The site on TsaE, a tRNA threonylcarbamoyladenosine biosynthesis protein from a Thermoleophilia bacterium, combines an exposed strand with a neighboring helix. A binder must satisfy the strand's backbone hydrogen-bonding groups while accommodating both hydrophobic and charged side chains nearby. All structures and binding effects described here are computed, and however plausible, none has been measured.

Target sequence: MAAAAADRGTMITVDDGGDLDLVATAICRTARQGSCIYLEGAIGAGKTTLVQACARWLGCVAPVTSPTFALAHLYDGTPPIAHLDLYRLGAANNRETADLAAYLSEDVIGFVEWPEYGLAWLPEATCHVQIELEAGGSRRFVISTPAGRP

Starting design, a 90-residue minibinder: SEEILAKAASIVDPTSTQKEVKEKMREFIEEAKKEGVPYEIDGNTVIVEFEDENGKITITFVFTEESLTQTVRKENGTAVTVEMPFKDEQ

The predicted pose of the binder on its target:
């Protein structure tokens, strides 16, 4: 009873034109090396823009270039940041999957867009972020921890 | 003003109980008072106002028994609202 009633995430509503600094703060203040943040939402909901805000929060001022095999970016944050976008992950073979999984080491903070396409091999999320567009152009972010209490 | 926004955001911490959030709020208000930042407290509501390069910013905190809501509103009416449930303590 108590566990079910207490398992609510933080909800953040950002009006059209608002910045994502409070959203980034809510995600990153407890993030650490080994964290894996799943970002869920429709195309155009703002997942990549949120990763950029989080990277700034984590001290990344000059992101490193992506690997030559798209779907992953590395940023020089403190700690380092791995950014995966699995939208185009189709019939990836075992080598391609292993390469992507290697970006999500214990030394980084990982952000994964479209995590549903990698659930077989992704680490468990330490944080889920659901992004929804609202009427009037506002965006709603629901931030929760799968293992956690509110 | 950047410091005020950062400190206000730190109060919205889902790993905190209501008691811990209220302690952070007291510290925030004491700092606003010390720095001469206008604030108002009315029951369960705290309002802080200041200006940055883009105009007036209003931060409103509303406490309930279950949650804290923080709204940061810019002069043009654009707002960001955080609704954070307290961590259970009893």

The binder's fifth strand pairs with the target's, Ala79 to Asp15, Thr81 to Thr13 and Glu83 to Met11. Binder Val72, Val80 and Val82 gather around target Leu22, and binder Lys74 forms a salt bridge with target Asp19. The binder's first helix meets target Arg29.

## Design 1: T78S+E83N

T78S+E83N is predicted to diminish binding sharply. In the binder's fifth strand, Thr78 only grazes the target's Asp15 loop, while Glu83 pairs with target Met11. Serine and asparagine suit strands less well, which may weaken the pairing, but no reliable pose emerges to check this.

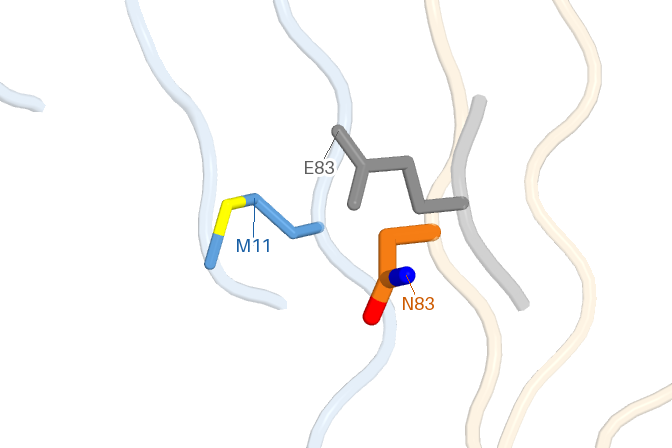
E83N near target Met11, with the old side chain gray, the new one orange and target residues blue. Each close-up shows one of several predicted models, with close polar atoms joined by dashes; a bond that most other predictions lack is treated as absent in the text.

## Design 2: A79I+E83N+D88S

With A79I+E83N+D88S, predicted binding is greatly reduced and the binder's placement is uncertain. Binder Ala79 normally hydrogen-bonds to target Asp15 through its backbone, and loop residue Asp88 has no lasting contact. E83N is a suspect shared with design 1, though never tested alone.

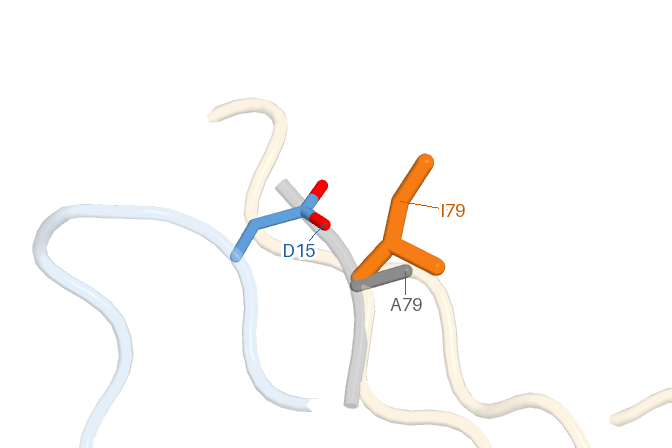
A79I beside target Asp15.

## Design 3: A6K+M84Q

Predicted binding is improved by A6K+M84Q. Binder Met84, in the pairing strand, only brushes target Thr10, whereas glutamine packs against it and adds a hydrogen bond. An amide suits a hydroxyl-bearing neighbor, and this probably outweighs binder Asp13's lost packing on target Arg29. Position 6, in the first helix, makes no steady contact either way. Both mutations are kept.

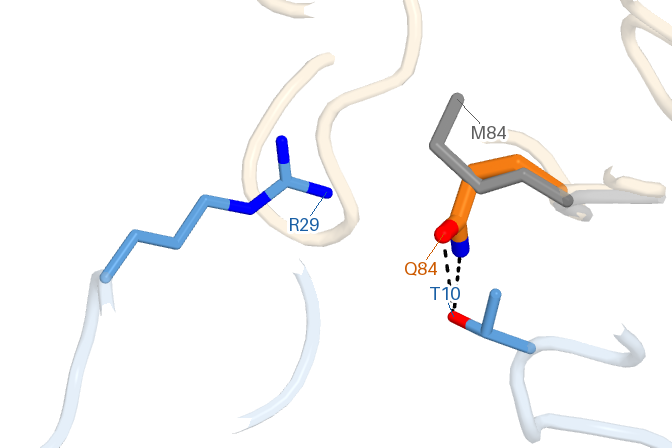
M84Q with target Thr10 and Arg29.

## Design 4: V80L+T81W

V80L+T81W leaves predicted binding far below the best design so far, without a trustworthy pose. Binder Val80 rests on target Val14 and Leu22, and binder Thr81 pairs with target Thr13. Replacing these compact, beta-branched residues with larger ones may crowd or distort the strand.

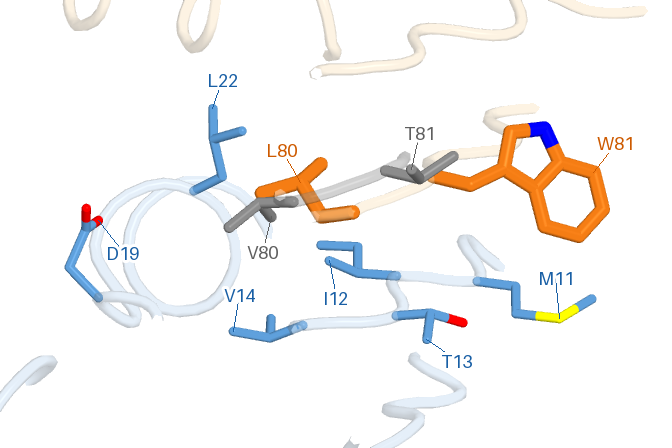
V80L+T81W among target Met11 to Val14, Asp19 and Leu22.

## Design 5: E2S+D13Y

E2S+D13Y is predicted to boost binding. In the binder's first helix, Asp13 hardly reaches target Arg29. Tyrosine lies against the target's Leu22, Thr25, Ala26 and Arg29 and hydrogen-bonds to the Leu22 backbone. A ring with a polar tip appears well matched to this helix face, although binder Val12 loses its hydrogen bond to Arg29. Position 2 stays off the interface, and both mutations carry forward.

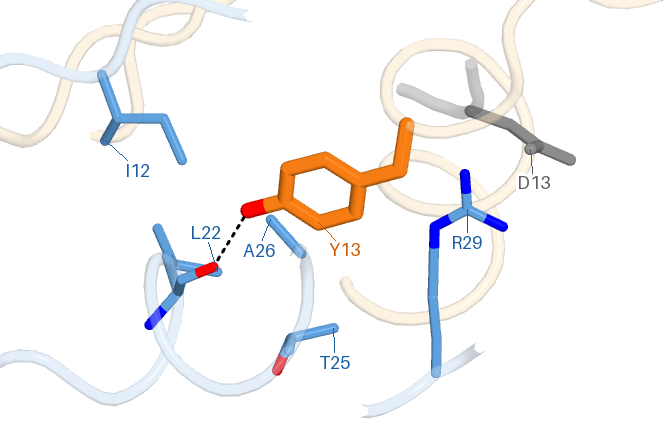
D13Y with target Ile12, Leu22, Thr25, Ala26 and Arg29.

## Design 6: V82Y+K87W

For V82Y+K87W, predicted binding is severely reduced, and no dependable complex results. Binder Val82 packs on target Ile12, where a tyrosine may lack room. Tryptophan also adds bulk in place of the binder's loop residue Lys87, which only skims target Arg8.

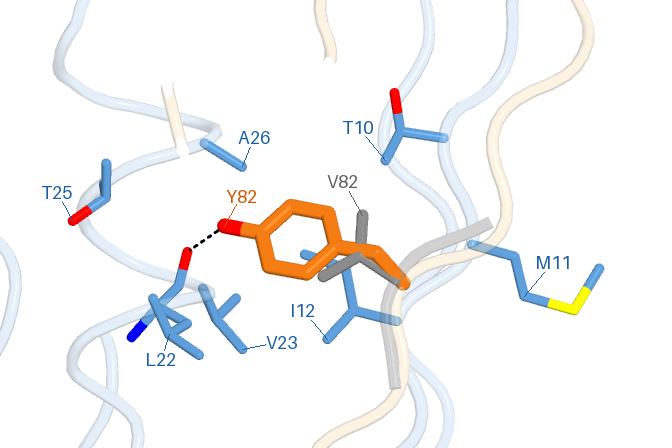
V82Y near target Ile12, Leu22 and Ala26.

## Design 7: R73K+K74F+E83R

R73K+K74F+E83R is predicted to diminish binding. In the binder's fourth strand, Phe74 trades the salt bridge with target Asp19 for packing on target Leu22, and Lys73 loses a faint contact with target Asp15. Binder Arg83 keeps the backbone pairing and adds packing on target Met11. Meanwhile, binder Tyr13 loses its hydrogen bond to Leu22 and its packing on target Thr25. The new packing seems insufficient to repay these losses.

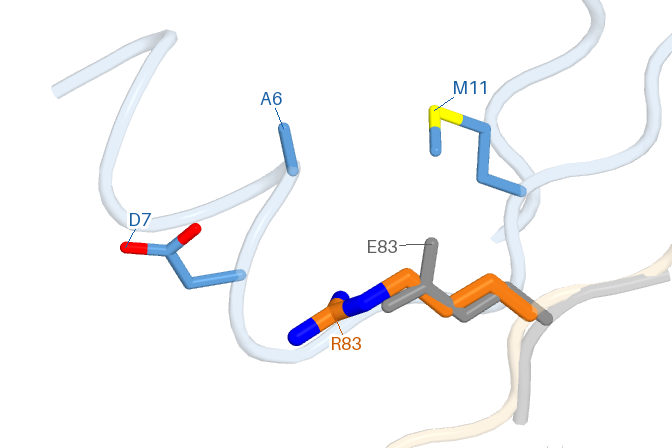
E83R with target Ala6, Asp7 and Met11.

## Design 8: E83L+P85Y

Predicted binding is heavily reduced with E83L+P85Y, and the pose is unresolved. Binder Glu83 pairs with target Met11, and binder Pro85 nestles against target Arg8 and Gly9. Losing a polar side chain or the rigid proline could unsettle this end of the strand.

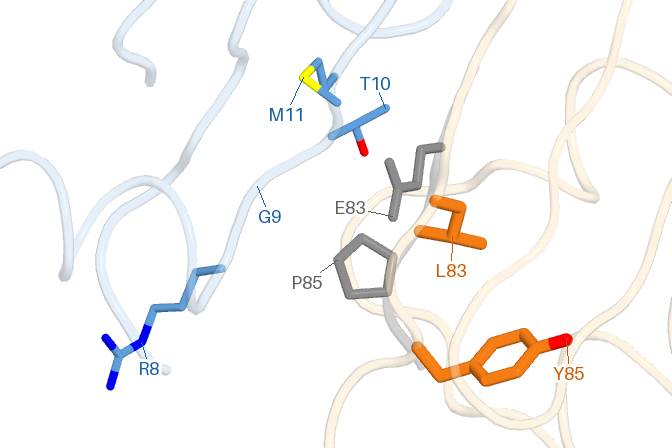
E83L+P85Y along target Arg8 to Met11.

## Design 9: K74M+V80S

K74M+V80S is predicted to diminish binding greatly, leaving no credible pose. Methionine cannot form binder Lys74's salt bridge with target Asp19. Serine offers less surface than binder Val80 to target Val14 and Leu22. Either loss could be responsible.

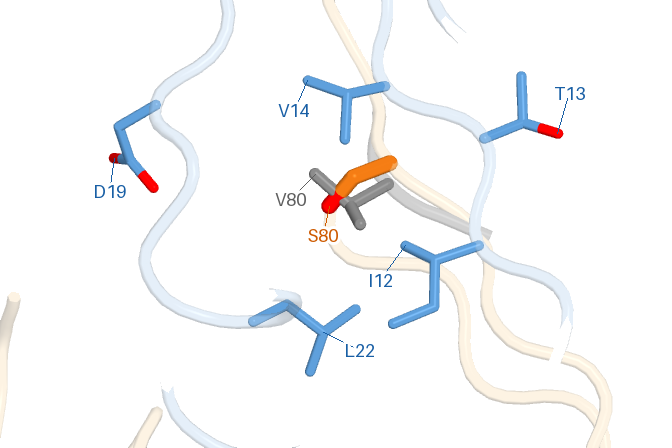
V80S near target Val14, Asp19 and Leu22.

## Design 10: V82I+E83F

With V82I+E83F, predicted binding is again much reduced and the placement doubtful. The binder's original residues pack on target Ile12 and pair with target Met11. Even isoleucine's extra carbon might crowd the former contact, but phenylalanine at 83 could equally be the cause.

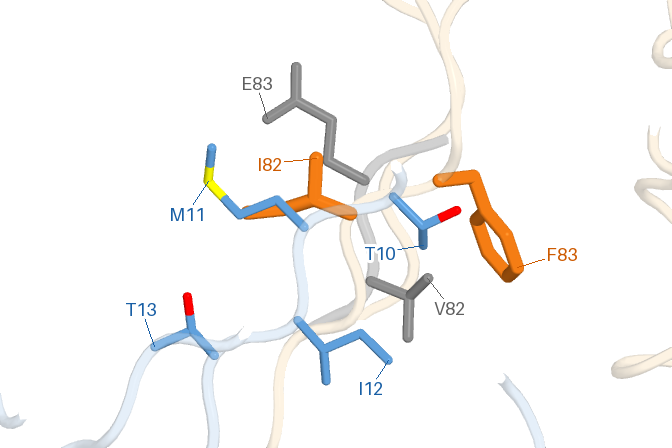
V82I+E83F laid onto the earlier design's pose, beside target Thr10 to Thr13.

## Design 11: K74P+K87F

Predicted binding is steeply reduced by K74P+K87F, with no reliable arrangement of the chains. Proline removes binder Lys74's salt bridge to target Asp19 and a backbone NH, probably disturbing the fourth strand. Phenylalanine replaces binder Lys87, whose contact with target Arg8 is marginal.

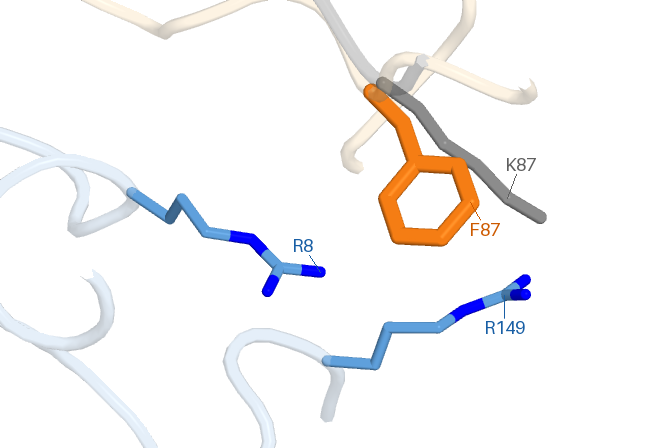
K87F with target Arg8 and Arg149.

## Design 12: E66D+V80T

E66D+V80T is predicted to boost binding. Binder Thr80 keeps valine's packing on target Leu22 but gives up that on target Val14. Unlike leucine and serine, it preserves valine's branched shape, which may be why it is tolerated. The binder's loop residue 66, previously out of contact, now grazes target Arg8. These contacts do not clearly explain the gain. Both mutations are retained.

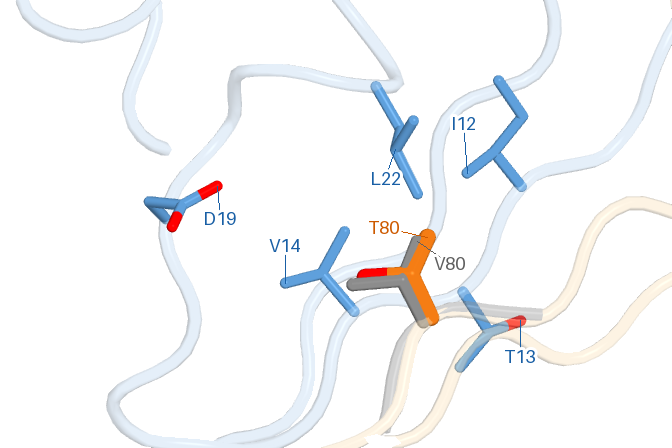
V80T near target Val14, Asp19 and Leu22.

## Design 13: K22R+S67M+E83Q

Predicted binding is improved with K22R+S67M+E83Q. Binder Gln83 preserves the backbone pairing with target Met11 and also packs against it. Glutamine keeps glutamate's length and polarity without the charge, which may help, although Arg83 made similar contacts in design 7. Binder positions 22 (second helix) and 67 (fourth strand) have no steady target contact before or after. All three mutations carry forward, with the credit unassigned.

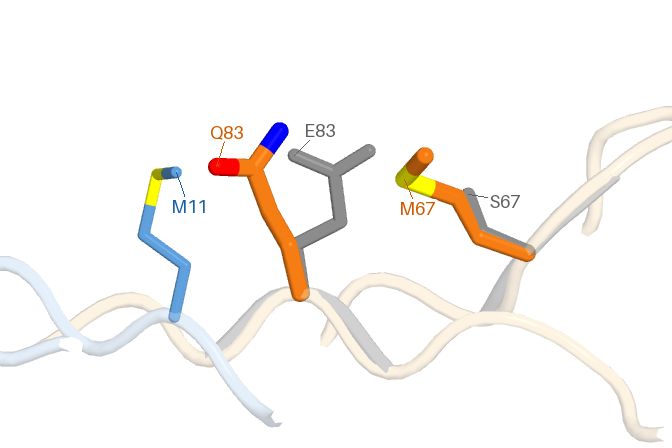
E83Q and S67M, shown with target Met11.

## Design 14: Q70L

Q70L alone is predicted to boost binding. Neither glutamine nor leucine at this position in the binder's fourth strand holds a contact with the target, but binder Tyr13 gains packing on target Thr10. The effect is presumably indirect, perhaps through better packing within the binder. The mutation is kept.

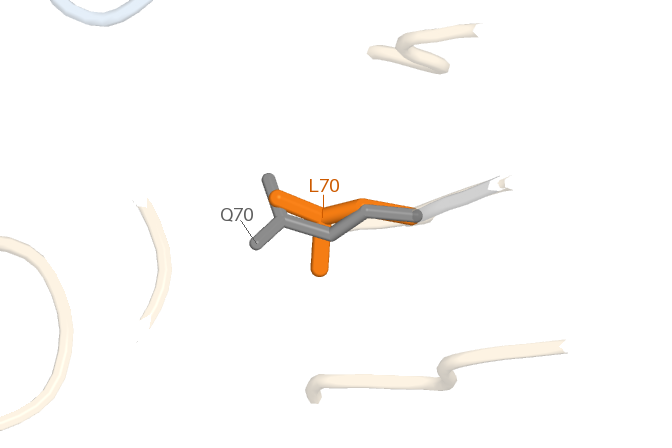
Q70L, with no target residue close enough to be drawn.

## Design 15: Y13N+Q84T+P85Q

Y13N+Q84T+P85Q is predicted to diminish binding substantially. Of binder Tyr13's broad contacts, asparagine retains only packing on target Arg29. Binder Thr84 loses the hydrogen bond to target Thr10, and binder Gln85 abandons target Arg8 and just brushes Asp7. Binder Pro14 moves from Arg29 to target Gly9, while binder Ala9 and Val12 regain backbone hydrogen bonds to Arg29, apparently too little compensation.

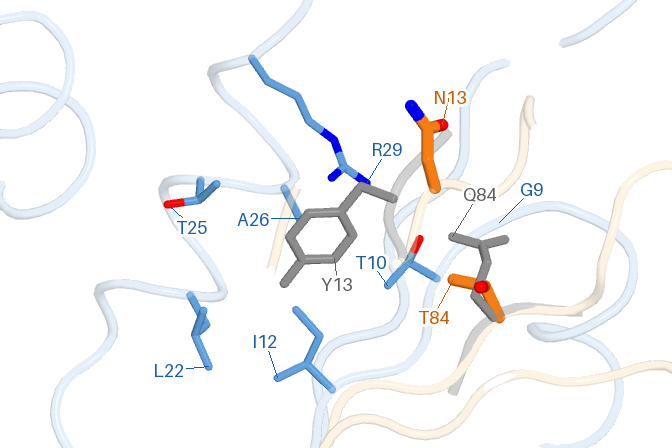
Y13N+Q84T with target Thr10, Ile12, Leu22 and Arg29.

## Design 16: Y13R+V82A+Q83E

Under Y13R+V82A+Q83E, predicted binding is strongly reduced. Binder Arg13 forfeits the tyrosine's contacts and puts a positive charge near target Arg29, probably the main cost. Binder Ala82 still packs on target Ile12, and binder Glu83 still pairs with target Met11. Binder Ala9 and Val12 recover hydrogen bonds to Arg29 and Ala9 meets target Thr25, but binder Pro14 leaves Arg29 and binder Val72 leaves target Leu22.

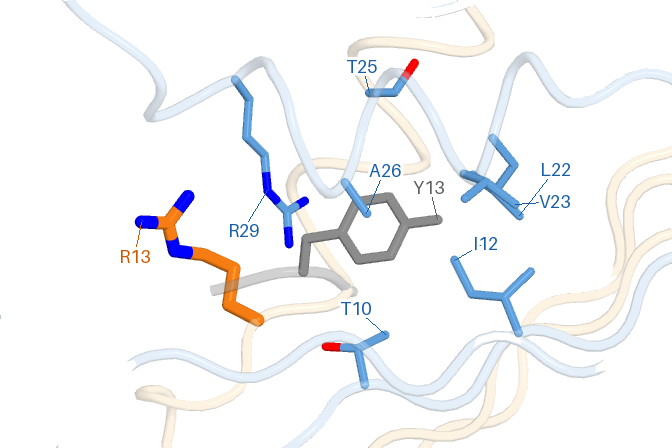
Y13R with target Leu22, Thr25, Ala26 and Arg29.

## The resulting design

Design 14 is the best overall, with a confidently modelled interface and predicted binding greatly improved over the start. It carries E2S+A6K+D13Y+K22R+E66D+S67M+Q70L+V80T+E83Q+M84Q.

Final sequence: SSEILKKAASIVYPTSTQKEVREKMREFIEEAKKEGVPYEIDGNTVIVEFEDENGKITITFVFTEDMLTLTVRKENGTATTVQQPFKDEQ

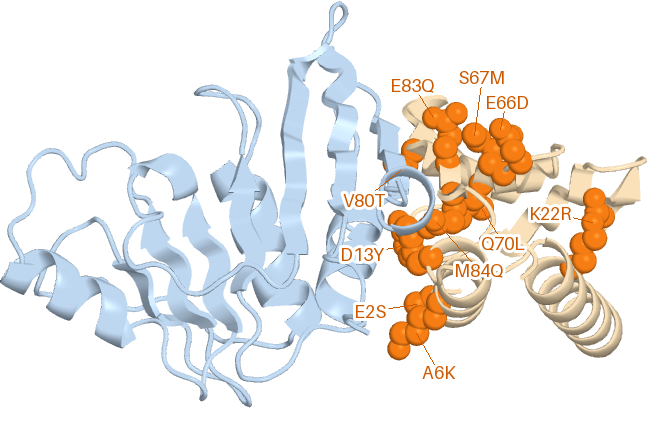
The whole final complex, with the target pale blue, the binder pale orange and side chains that differ from the start as orange spheres.

## What this target asks of a binder

The predictions favor a binder strand whose positions 79, 81 and 83 pair with target Asp15, Thr13 and Met11. Along it, they favor compact, branched residues at 80 and 82 against target Leu22 and Ile12, glutamine at 83, glutamine at 84 to hydrogen-bond with target Thr10, and proline at 85 against target Arg8. Gln83's side-chain packing does not persist in the final model, so its backbone bond is the firmer feature.

Beside the strand, they favor tyrosine at binder position 13, covering target Thr10, Ile12, Thr25, Ala26 and Arg29 and bonding to the Leu22 backbone. Binder Pro14 rests on Arg29, Val72 on Leu22, and Lys74 supplies the positive charge for target Asp19. Leucine at binder position 70 is favored despite making no direct contact.

The predictions disfavor losing the Lys74 charge, a short or positive residue at 13, extra bulk at 80 to 82, and asparagine or large hydrophobic residues at 83. These warnings come from combined mutations, so each is provisional.